A minibinder against an alpha/beta hydrolase

An arginine stands out at one end of a largely helical site on the target, an alpha/beta hydrolase from Muribaculaceae. Its side chain offers a partner both a positive charge and a long stem to lean against. The binder is a minibinder of 90 residues. All structures and binding changes here are computed predictions, not experimental observations.

Target sequence: MADGYIESRMADHIASGSARRTAAPMGIRKGVAAALNALSLVSVTTFAQGRVVDVQSPSMRVFVPSKPSGMALVACPGGGYSKVAADHEGYDWAPFFNSLGVTYAVLDYTLPDGDRSRPLTDVADAFRVLADNAEEWHVDISRTGIMGFSAGGHLASIMANAAVPECRPAFQILFYPVVSLMPEITHPGTAAQFLGDADSPELRARYSSELQASPSTPPALLLLSADDKVVDPLNSINYFLAMRRHGVDASLHIYPSGGHGWGYRRDQMASHNAVMVELAAWIRKRQEKL

Starting binder: DDDDEVAVRLLDDNTAEIEFRDNEVVIDLDRLQQTVRLEDGDEPYVILAFRLPETGELFIFVYDENNQIVASETVSLESLRRRRFVRADD

Predicted starting complex, target first:
């Protein structure tokens, strides 16, 4: 379902985006790019299995695999919308996704701080940047998915259902996600940070993906632990049920233990190997689809 | 970089050898997933090996002591078996 608020903010952002692109140098300046008129040379470090590109707007790091499949993935780390936990819910996953031929982007999204449009526009901008660099980064935007952890899962699911022209994720991968902002099952800190002063029952329902799922919702993989005491497993369970009612291809995996926020942390999550197997199988199935 | 490469070969119908940094370990292909330890001198590694029956692939991931993946390889079991039979038919 297209959210008119999201589309309106995206249209305003796109119109001003070209004017807001920094002609001036960014951070380390992608220093090589500035020296070379910014077109063809990699502005980042390279290593044996691929290369890394740092994007300034939106702030994200793109890991381009040495054997690309054309599939890409935008990862939204967790952190309750109060921080972006980009290590274990972001960068640490790059070798795994690159080994599957996935061009992997970790989005260091702008925290809402009461303005929910900030992270939403950053996700749309991430997809736009991937599309604009599709040839160089070996990205087929029609095979580009979104991934999210905890609060980043909320962001990912919202954008997956909004399906605005610039951001139409082909699939979603959600780790112990916040999904609902409804008081009974939401993570209160996440809801508060996202909505700010605009908190209302209407906005809570609008930004609860279990209430927004439709036949157009992209395929989903949900991974979580039964003993999660931070984000109620009902977030994933209710979203799964809603997606299945609409005929969406959704898979739900609830592991016995691990709590919340295990991400890449093999030593926190006894089922880590099972998570890796499920991810690899699910990704391969999507890569082999037709 | 050769140090980041992992190699796989069949030893027989149901076992494969994984080589990483001049060290070898053996895995049982009848298992859909397994972990094995490998040491390079005093440096411990953990190797996750799993099969995807749907694709016929064997996935190998090598974790260092900080639980970071430092090497990986994906091979077709059919391709591994073909190479073994070619040599056996000499």
């Amino acid at each position: 379902m297209a959210d008119g608020y999201i589309e309106s903010r995206m249209a305003d952002h796109i119109a001003s985006g070209s004017a807001r692109r920094t002609a001036a140098p960014m951070g380390i300046r992608k220093g090589v790019a500035a020296a070379l008129n910014a077109l063809s040379l990699v502005s980042v470090t390279t290593f044996a299995q691929g290369r890394v590109v740092d994007v300034q707007s939106p702030s994200m790091r793109v890991f381009v695999p040495s054997k690309p499949s054309g599939m890409a993935l935008v990862a939204c780390p967790g952190g309750g919308y109060s921080k972006v936990a980009a290590d274990h819910e972001g960068y640490d996953w790059a070798p795994f996704f690159n080994s599957l031929g996935v061009t992997y982007a970790v989005l260091d999204y702008t925290l809402p701080d009461g303005d929910r449009s900030r992270p939403l526009t950053d996700v749309a901008d991430a997809f736009r940047v991937l599309a604009d660099n599709a040839e160089e980064w070996h990205v087929d935007i029609s095979r580009t998915g979104i991934m999210g952890f905890s609060a980043g899962g909320h962001l990912a699911s919202i954008m997956a259902n909004a399906a605005v022209p610039e951001c139409r994720p082909a699939f979603q991968i959600l780790f112990y996600p916040v999904v609902s902002l409804m008081p009974e099952i939401t993570h209160p800190g996440t809801a508060a940070q996202f909505l700010g002063d605009a908190d209302s029952p209407e906005l809570r329902a609008r930004y609860s993906s279990e209430l927004q799922a439709s036949p157009s919702t992209p395929p989903a993989l949900l991974l979580l632990s039964a003993d999660d005491k931070v984000v109620d497993p009902l977030n994933s369970i209710n979203y799964f049920l809603a997606m299945r009612r609409h005929g969406v291809d959704a898979s739900l995996h609830i592991y016995p233990s691990g709590g919340h926020g295990w991400g890449y942390r093999r030593d926190q999550m006894a089922s880590h190997n099972a998570v890796m197997v499920e991810l690899a199988a699910w990704i391969r199935k999507r890569q082999e689809k037709l | 970089d050769d140090d980041d490469e992992v190699a796989v070969r069949l030893l027989d119908d149901n076992t494969a050898e994984i080589e990483f940094r001049d060290n070898e370990v053996v895995i049982d292909l009848d298992r859909l997933q397994q972990t094995v330890r490998l040491e390079d001198g005093d440096e411990p590694y953990v190797i996750l090996a799993f099969r995807l029956p749907e694709t016929g692939e064997l996935f190998i991931f090598v974790y260092d002591e900080n639980n970071q993946i430092v090497a990986s390889e994906t091979v077709s079991l059919e391709s591994l078996r073909r190479r073994r039979f070619v040599r056996a038919d000499d």

That arginine is the target's Arg266. At the start, binder strands carrying Val46, Leu48, Phe50, Leu52, Glu57, Phe59, Phe61 and Tyr63 face the site, joined by Asn67 and Ile69 in a loop. Each round makes its swaps in the baseline, the best design so far, and is compared with it.

Q: In round 1, is predicted binding increased, decreased or unchanged by F59N, F61E and N67R?

A: Decreased, sharply, so the baseline stays. The binder's Phe59 lies against the target's Leu100 and Arg284, Phe61 against Phe96, and Asn67 hydrogen-bonds to Tyr264 and Arg266. The variant cannot be placed reliably. Polar groups facing greasy residues, and a positive charge near Arg266, are all plausible causes.

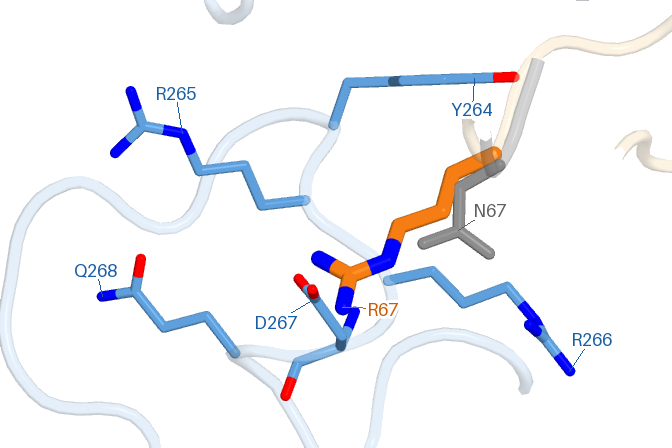
N67R laid onto the baseline pose near Tyr264 and Arg266, with the old side chain gray, the new one orange and target residues blue. The close-ups each come from a single predicted structure, whose polar contacts are dashed; the description keeps to bonds found in a majority of the models.

Q: Does the round 2 variant, with F59H, S79A and D89A, lose predicted affinity?

A: Yes, plainly, and it is set aside. His59 keeps the target's Arg284 but lets go of Leu100, and the binder's Leu48 loses the target's Met276. Helix positions 79 and 89 make no lasting contact before or after. Suspicion falls on histidine, whose polar ring may make a poor neighbour for leucine.

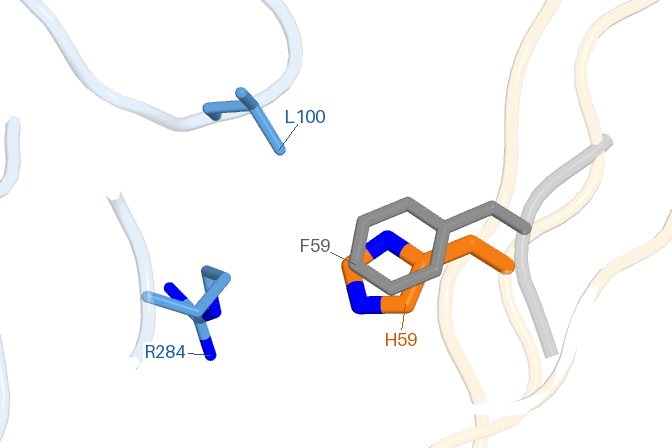
F59H with the target's Leu100 and Arg284.

Q: Do L52Q, Y63K and I69F in round 3 weaken or strengthen modelled binding?

A: They weaken it greatly and are dropped. The binder's Leu52 covers the target's Ala280, Ala281 and Arg284; Tyr63 leans on Arg266 and hydrogen-bonds to His272; Ile69 meets Pro95, Phe96 and Tyr264. No trustworthy arrangement emerges afterwards. Glutamine may suit the alanines badly, lysine may repel Arg266, and phenylalanine may crowd the loop.

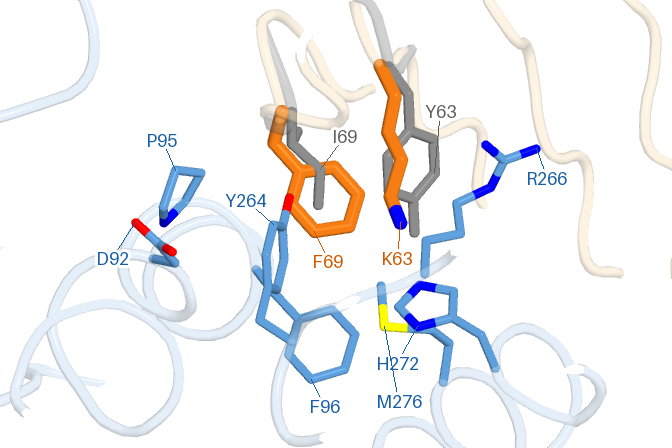
I69F and Y63K laid onto the baseline pose near Pro95, Phe96 and Arg266.

Q: In round 4, do V46I, F61L and I69K favour predicted binding or disfavour it?

A: They disfavour it strongly, and none is kept. The binder's Val46 touches the target's Arg266, while Phe61 and Ile69 share Phe96. The variant's position is uncertain, but losing a ring and adding a charge beside Phe96 could both spoil that nonpolar patch.

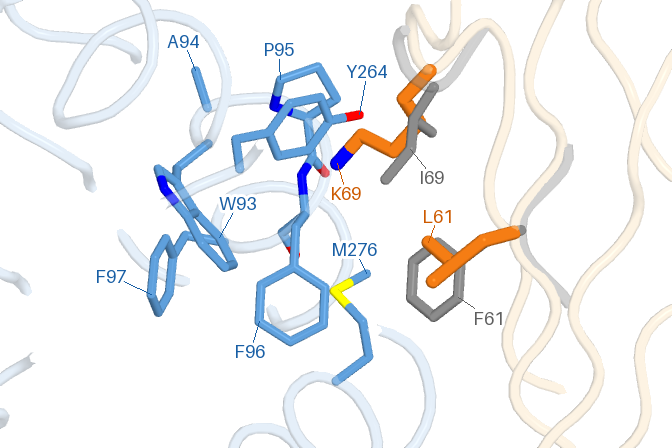
I69K and F61L laid onto the baseline pose around Pro95, Phe96 and Tyr264.

Q: What verdict would you give E57W, N67I and I69Y in round 5?

A: Unfavourable; predicted binding goes far down, and the baseline stands. Tryptophan cannot reproduce the salt bridge from the binder's Glu57 to the target's Arg284, and isoleucine lacks Asn67's hydrogen-bonding amide. Tyrosine also adds bulk where Ile69 meets Pro95 and Phe96. With no dependable model of the complex, these remain possible explanations.

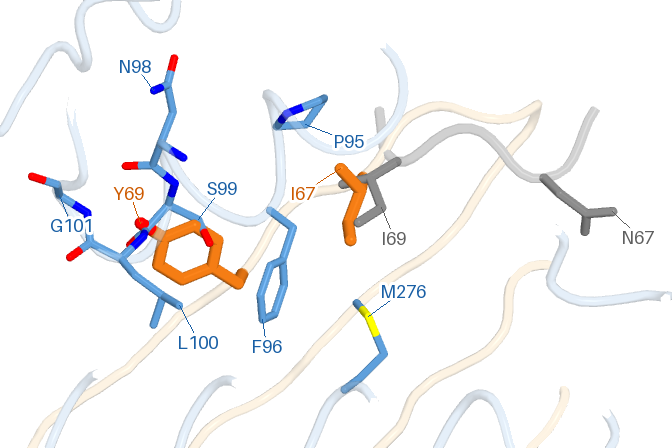
I69Y and N67I laid onto the baseline pose near Pro95 and Phe96.

Q: Do V26E, L48Y and S72G in round 6 cost us anything in computed binding?

A: Yes, a great deal, so they are discarded. At binder position 48, tyrosine keeps the target's Asn273 and trades Met276 for Val277. Ser72 only grazes Ser99, whereas Gly72 makes a backbone hydrogen bond to Gln49. The binder's Phe59 also gains Ala280, and Phe61 gains Met276.

These contacts do not explain the loss. Position 26 stays off the target, but glutamate there and glycine at 72 might destabilise the binder's strands, since both form sheets less readily than the residues they replace.

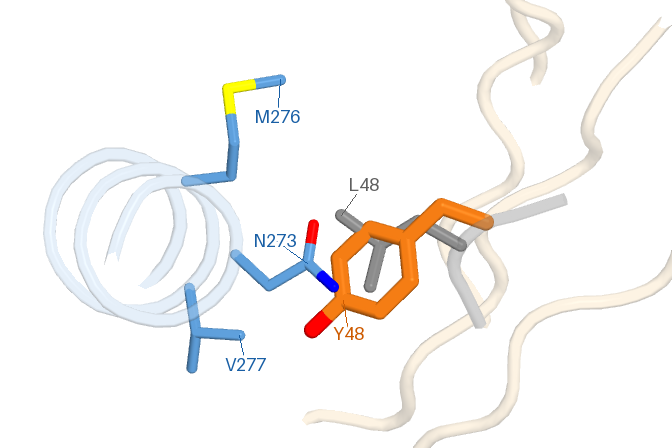
L48Y with the target's Asn273, Met276 and Val277.

Q: For round 7, classify the predicted effect of F50M, Y63Q and A71N on binding.

A: Decreased, by a wide margin; the baseline is retained. The binder's Phe50 rests on the target's Val277 and Ala280, Tyr63 on Arg266, and Ala71 just brushes Gln49. The variant finds no convincing placement. Exchanging rigid rings for flexible chains may remove the broad surfaces that seat the binder.

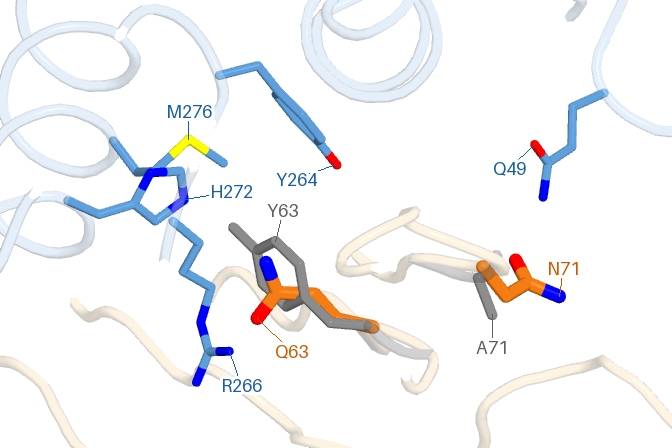
Y63Q and A71N laid onto the baseline pose near Gln49, Arg266 and His272.

Q: Does the round 8 variant, with L48F, Y63F and T74I, lose predicted affinity?

A: No, it gains affinity in the prediction, and all three swaps enter the baseline. The binder's Phe48 meets the target's Asn273 and Val277, where leucine met Asn273 and Met276. Phe63 gives up the hydrogen bond to His272 but keeps Arg266 and picks up Met276. Thr74 only skims Ser99 and Arg284, while Ile74 settles against Leu100 and Arg284. The binder's Val46 loses Arg266.

Fuller nonpolar coverage of the helices is a reasonable explanation, though no single swap can take the credit. Tyr48 reached the same partners in round 6, so that round's loss may reflect its hydroxyl or the accompanying swaps.

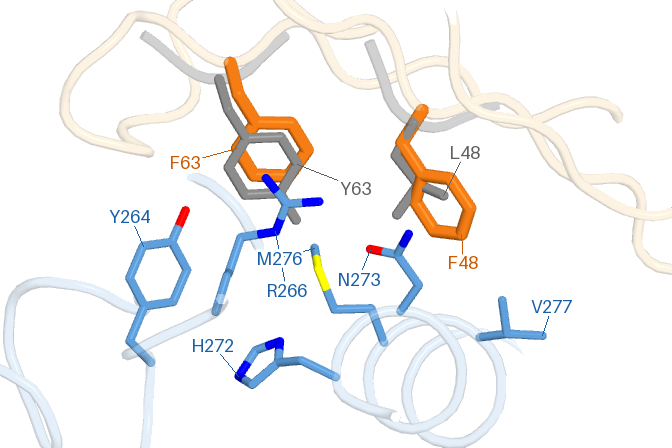
Y63F and L48F with Arg266, His272, Asn273, Met276 and Val277.

Q: Do F50L, E57P and F63H in round 9 weaken or strengthen modelled binding?

A: They weaken it severely and go no further. Leucine offers the target's Val277 and Ala280 less surface than Phe50, and histidine brings polarity to where Phe63 meets Arg266 and Met276. Proline removes the charge that pairs with Arg284 and can disrupt a strand. Any could contribute, as the variant cannot be positioned with confidence.

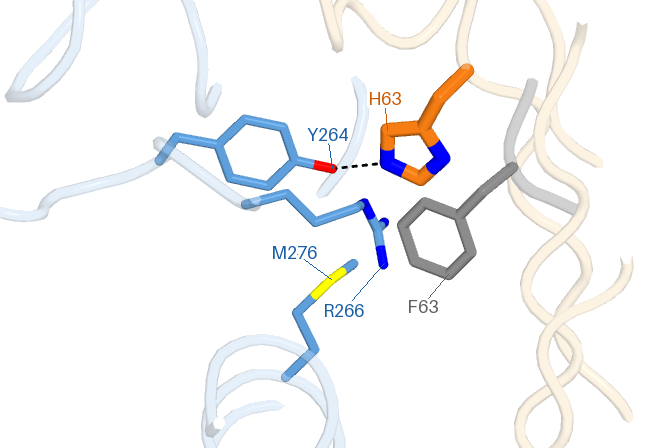
F63H with the target's Tyr264, Arg266 and Met276.

Q: In round 10, do V46E, F59V and D90Q favour predicted binding or disfavour it?

A: They favour it, and all three are carried forward. The binder's Val46 has no lasting partner in the baseline, but Glu46 forms a salt bridge with the target's Arg266. Val59 relinquishes Phe59's contacts with Leu100, Ala280 and Arg284, while the binder's Thr55 moves against Arg284. Terminal position 90 stays clear of the target.

The charge pair is the likeliest benefit, though it is not tested alone. Unlike histidine in round 2, valine is nonpolar and well suited to a strand, and Ile74 now covers Leu100, which may make the ring dispensable.

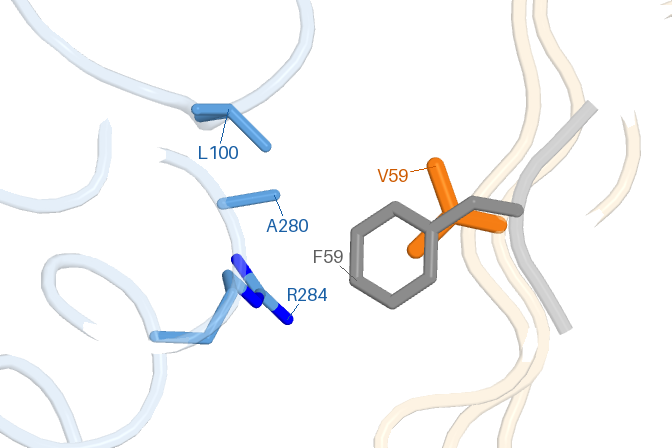
F59V with the target's Leu100, Ala280 and Arg284.

Q: What verdict would you give E5T, L38I and R83A in round 11?

A: Neutral; predicted binding is about flat, and the baseline stays. These binder positions lie in a loop, a strand and the helix, respectively. None holds the target before or after, which probably explains the indifference.

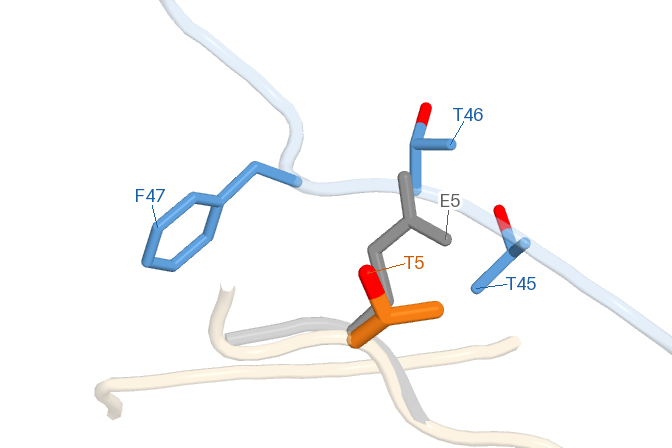
E5T near the target's Thr45, Thr46 and Phe47, with the old binder laid onto the new pose.

Q: Do D4N, E5T and S79A in round 12 cost us anything in computed binding?

A: No cost, but no clear gain, so they are not adopted. The binder sheds negative charge near its N-terminus and a hydroxyl from its helix, none of which has a regular partner on the target.

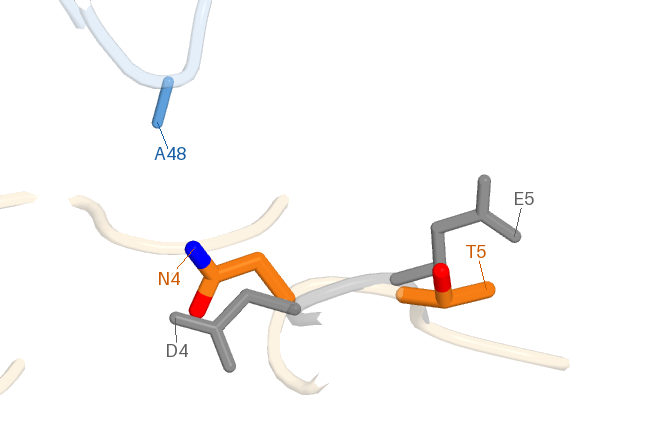
D4N and E5T near the target's Ala48.

Q: In round 13, is predicted binding increased, decreased or unchanged by D1M, S79A and R83A?

A: Essentially unchanged, as is the baseline. Methionine at the binder's tip finds no surface to cover, and the helix positions remain outside the interface as alanines.

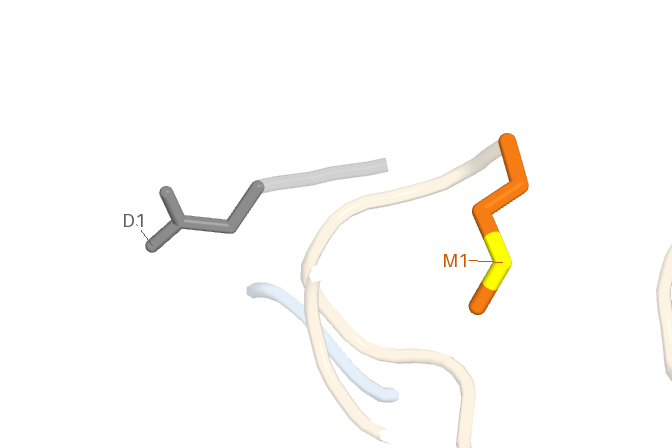
D1M, with the old binder laid onto the new pose and no target residue near enough to draw.

Q: Does the round 14 variant, with D4N, S79A and R83A, lose predicted affinity?

A: No, it is roughly preserved, and the baseline remains. The binder's Asn4 brushes the target's Ala48, which aspartate does not, but apparently too lightly to matter. The alanines again engage nothing.

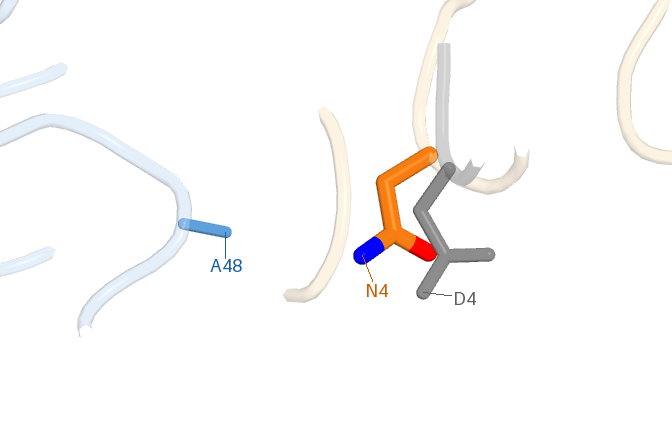
D4N beside the target's Ala48.

Q: Do E19T, E54D and S79A in round 15 weaken or strengthen modelled binding?

A: Neither; it is steady, and the swaps are left behind. Binder loop position 54 keeps its charge and only skirts the target's Lys285 and Glu288 either way, while positions 19 and 79 stay uninvolved. The binder's Asn67 adds a hydrogen bond to Asp267 without evident benefit.

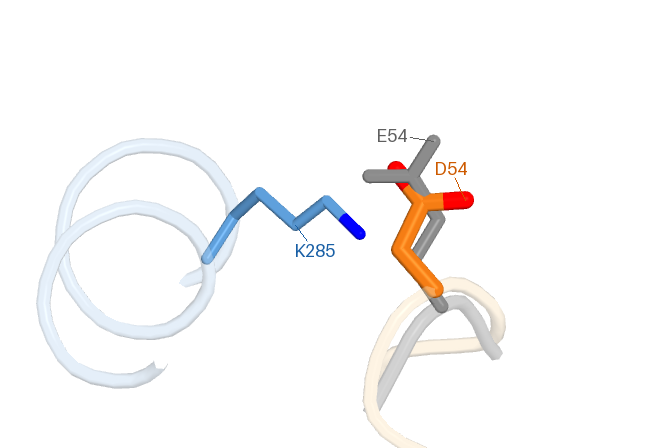
E54D beside the target's Lys285.

Q: In round 16, do D4N, E5T and R83A favour predicted binding or disfavour it?

A: Neither, it seems, so the baseline holds. The modelled binder shifts, however, bringing these previously unengaged positions to the target. Thr5 meets Val44, Asn4 grazes Arg29, Thr45 and Thr46, and Ala83 grazes Val42. The binder's Arg9 and Arg87 also reach Leu41 and Leu39, respectively. These contacts bring no clear advantage and deserve caution, as the same swaps do not produce them in other combinations.

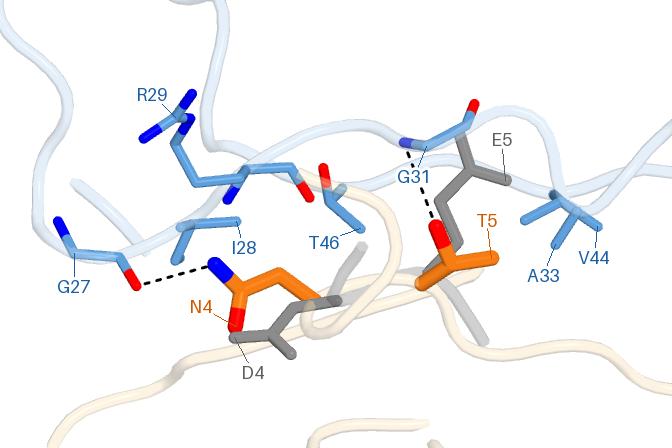
D4N and E5T near the target's Arg29, Val44 and Thr46, with the old binder laid onto the new pose.

The best design overall comes from round 10 and carries V46E, L48F, F59V, Y63F, T74I and D90Q. It is predicted to bind better than the start, with a confidently modelled interface.

Final binder: DDDDEVAVRLLDDNTAEIEFRDNEVVIDLDRLQQTVRLEDGDEPYEIFAFRLPETGELVIFVFDENNQIVASEIVSLESLRRRRFVRADQ

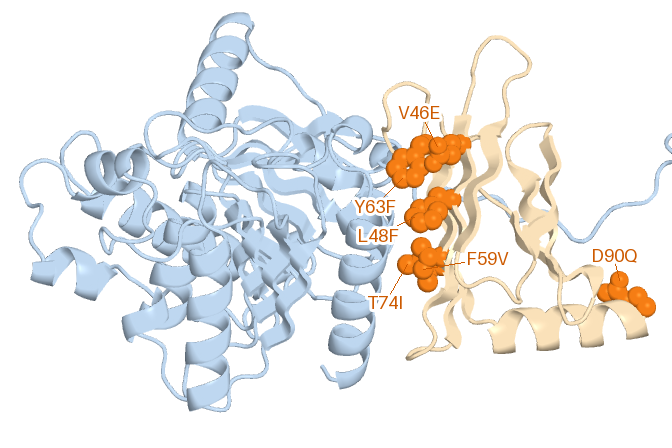
The final complex, with the target pale blue, the binder pale orange and side chains that differ from the start as orange spheres.

The predictions favour a nonpolar binder face flanked by acids, with Glu46 pairing with the target's Arg266 and Glu57 with Arg284. Between them, the binder's Phe48, Phe50 and Leu52 cover the helix from Asn273 to Arg284, and Phe63 spans Arg266 and Met276. Phe61 and Ile69 meet the patch around Phe96, and Ile74 covers Leu100. Asn67 supplies hydrogen bonds to Tyr264 and Arg266, while position 59 can be small and nonpolar in this setting.

They argue against polar replacements at binder positions 52, 59, 61 and 63, positive charge near Arg266, lysine or aromatic rings at 69, and giving up Phe50 or Glu57, although each warning rests on combined swaps. Changes to the binder's N-terminus and helix offer little predicted gain.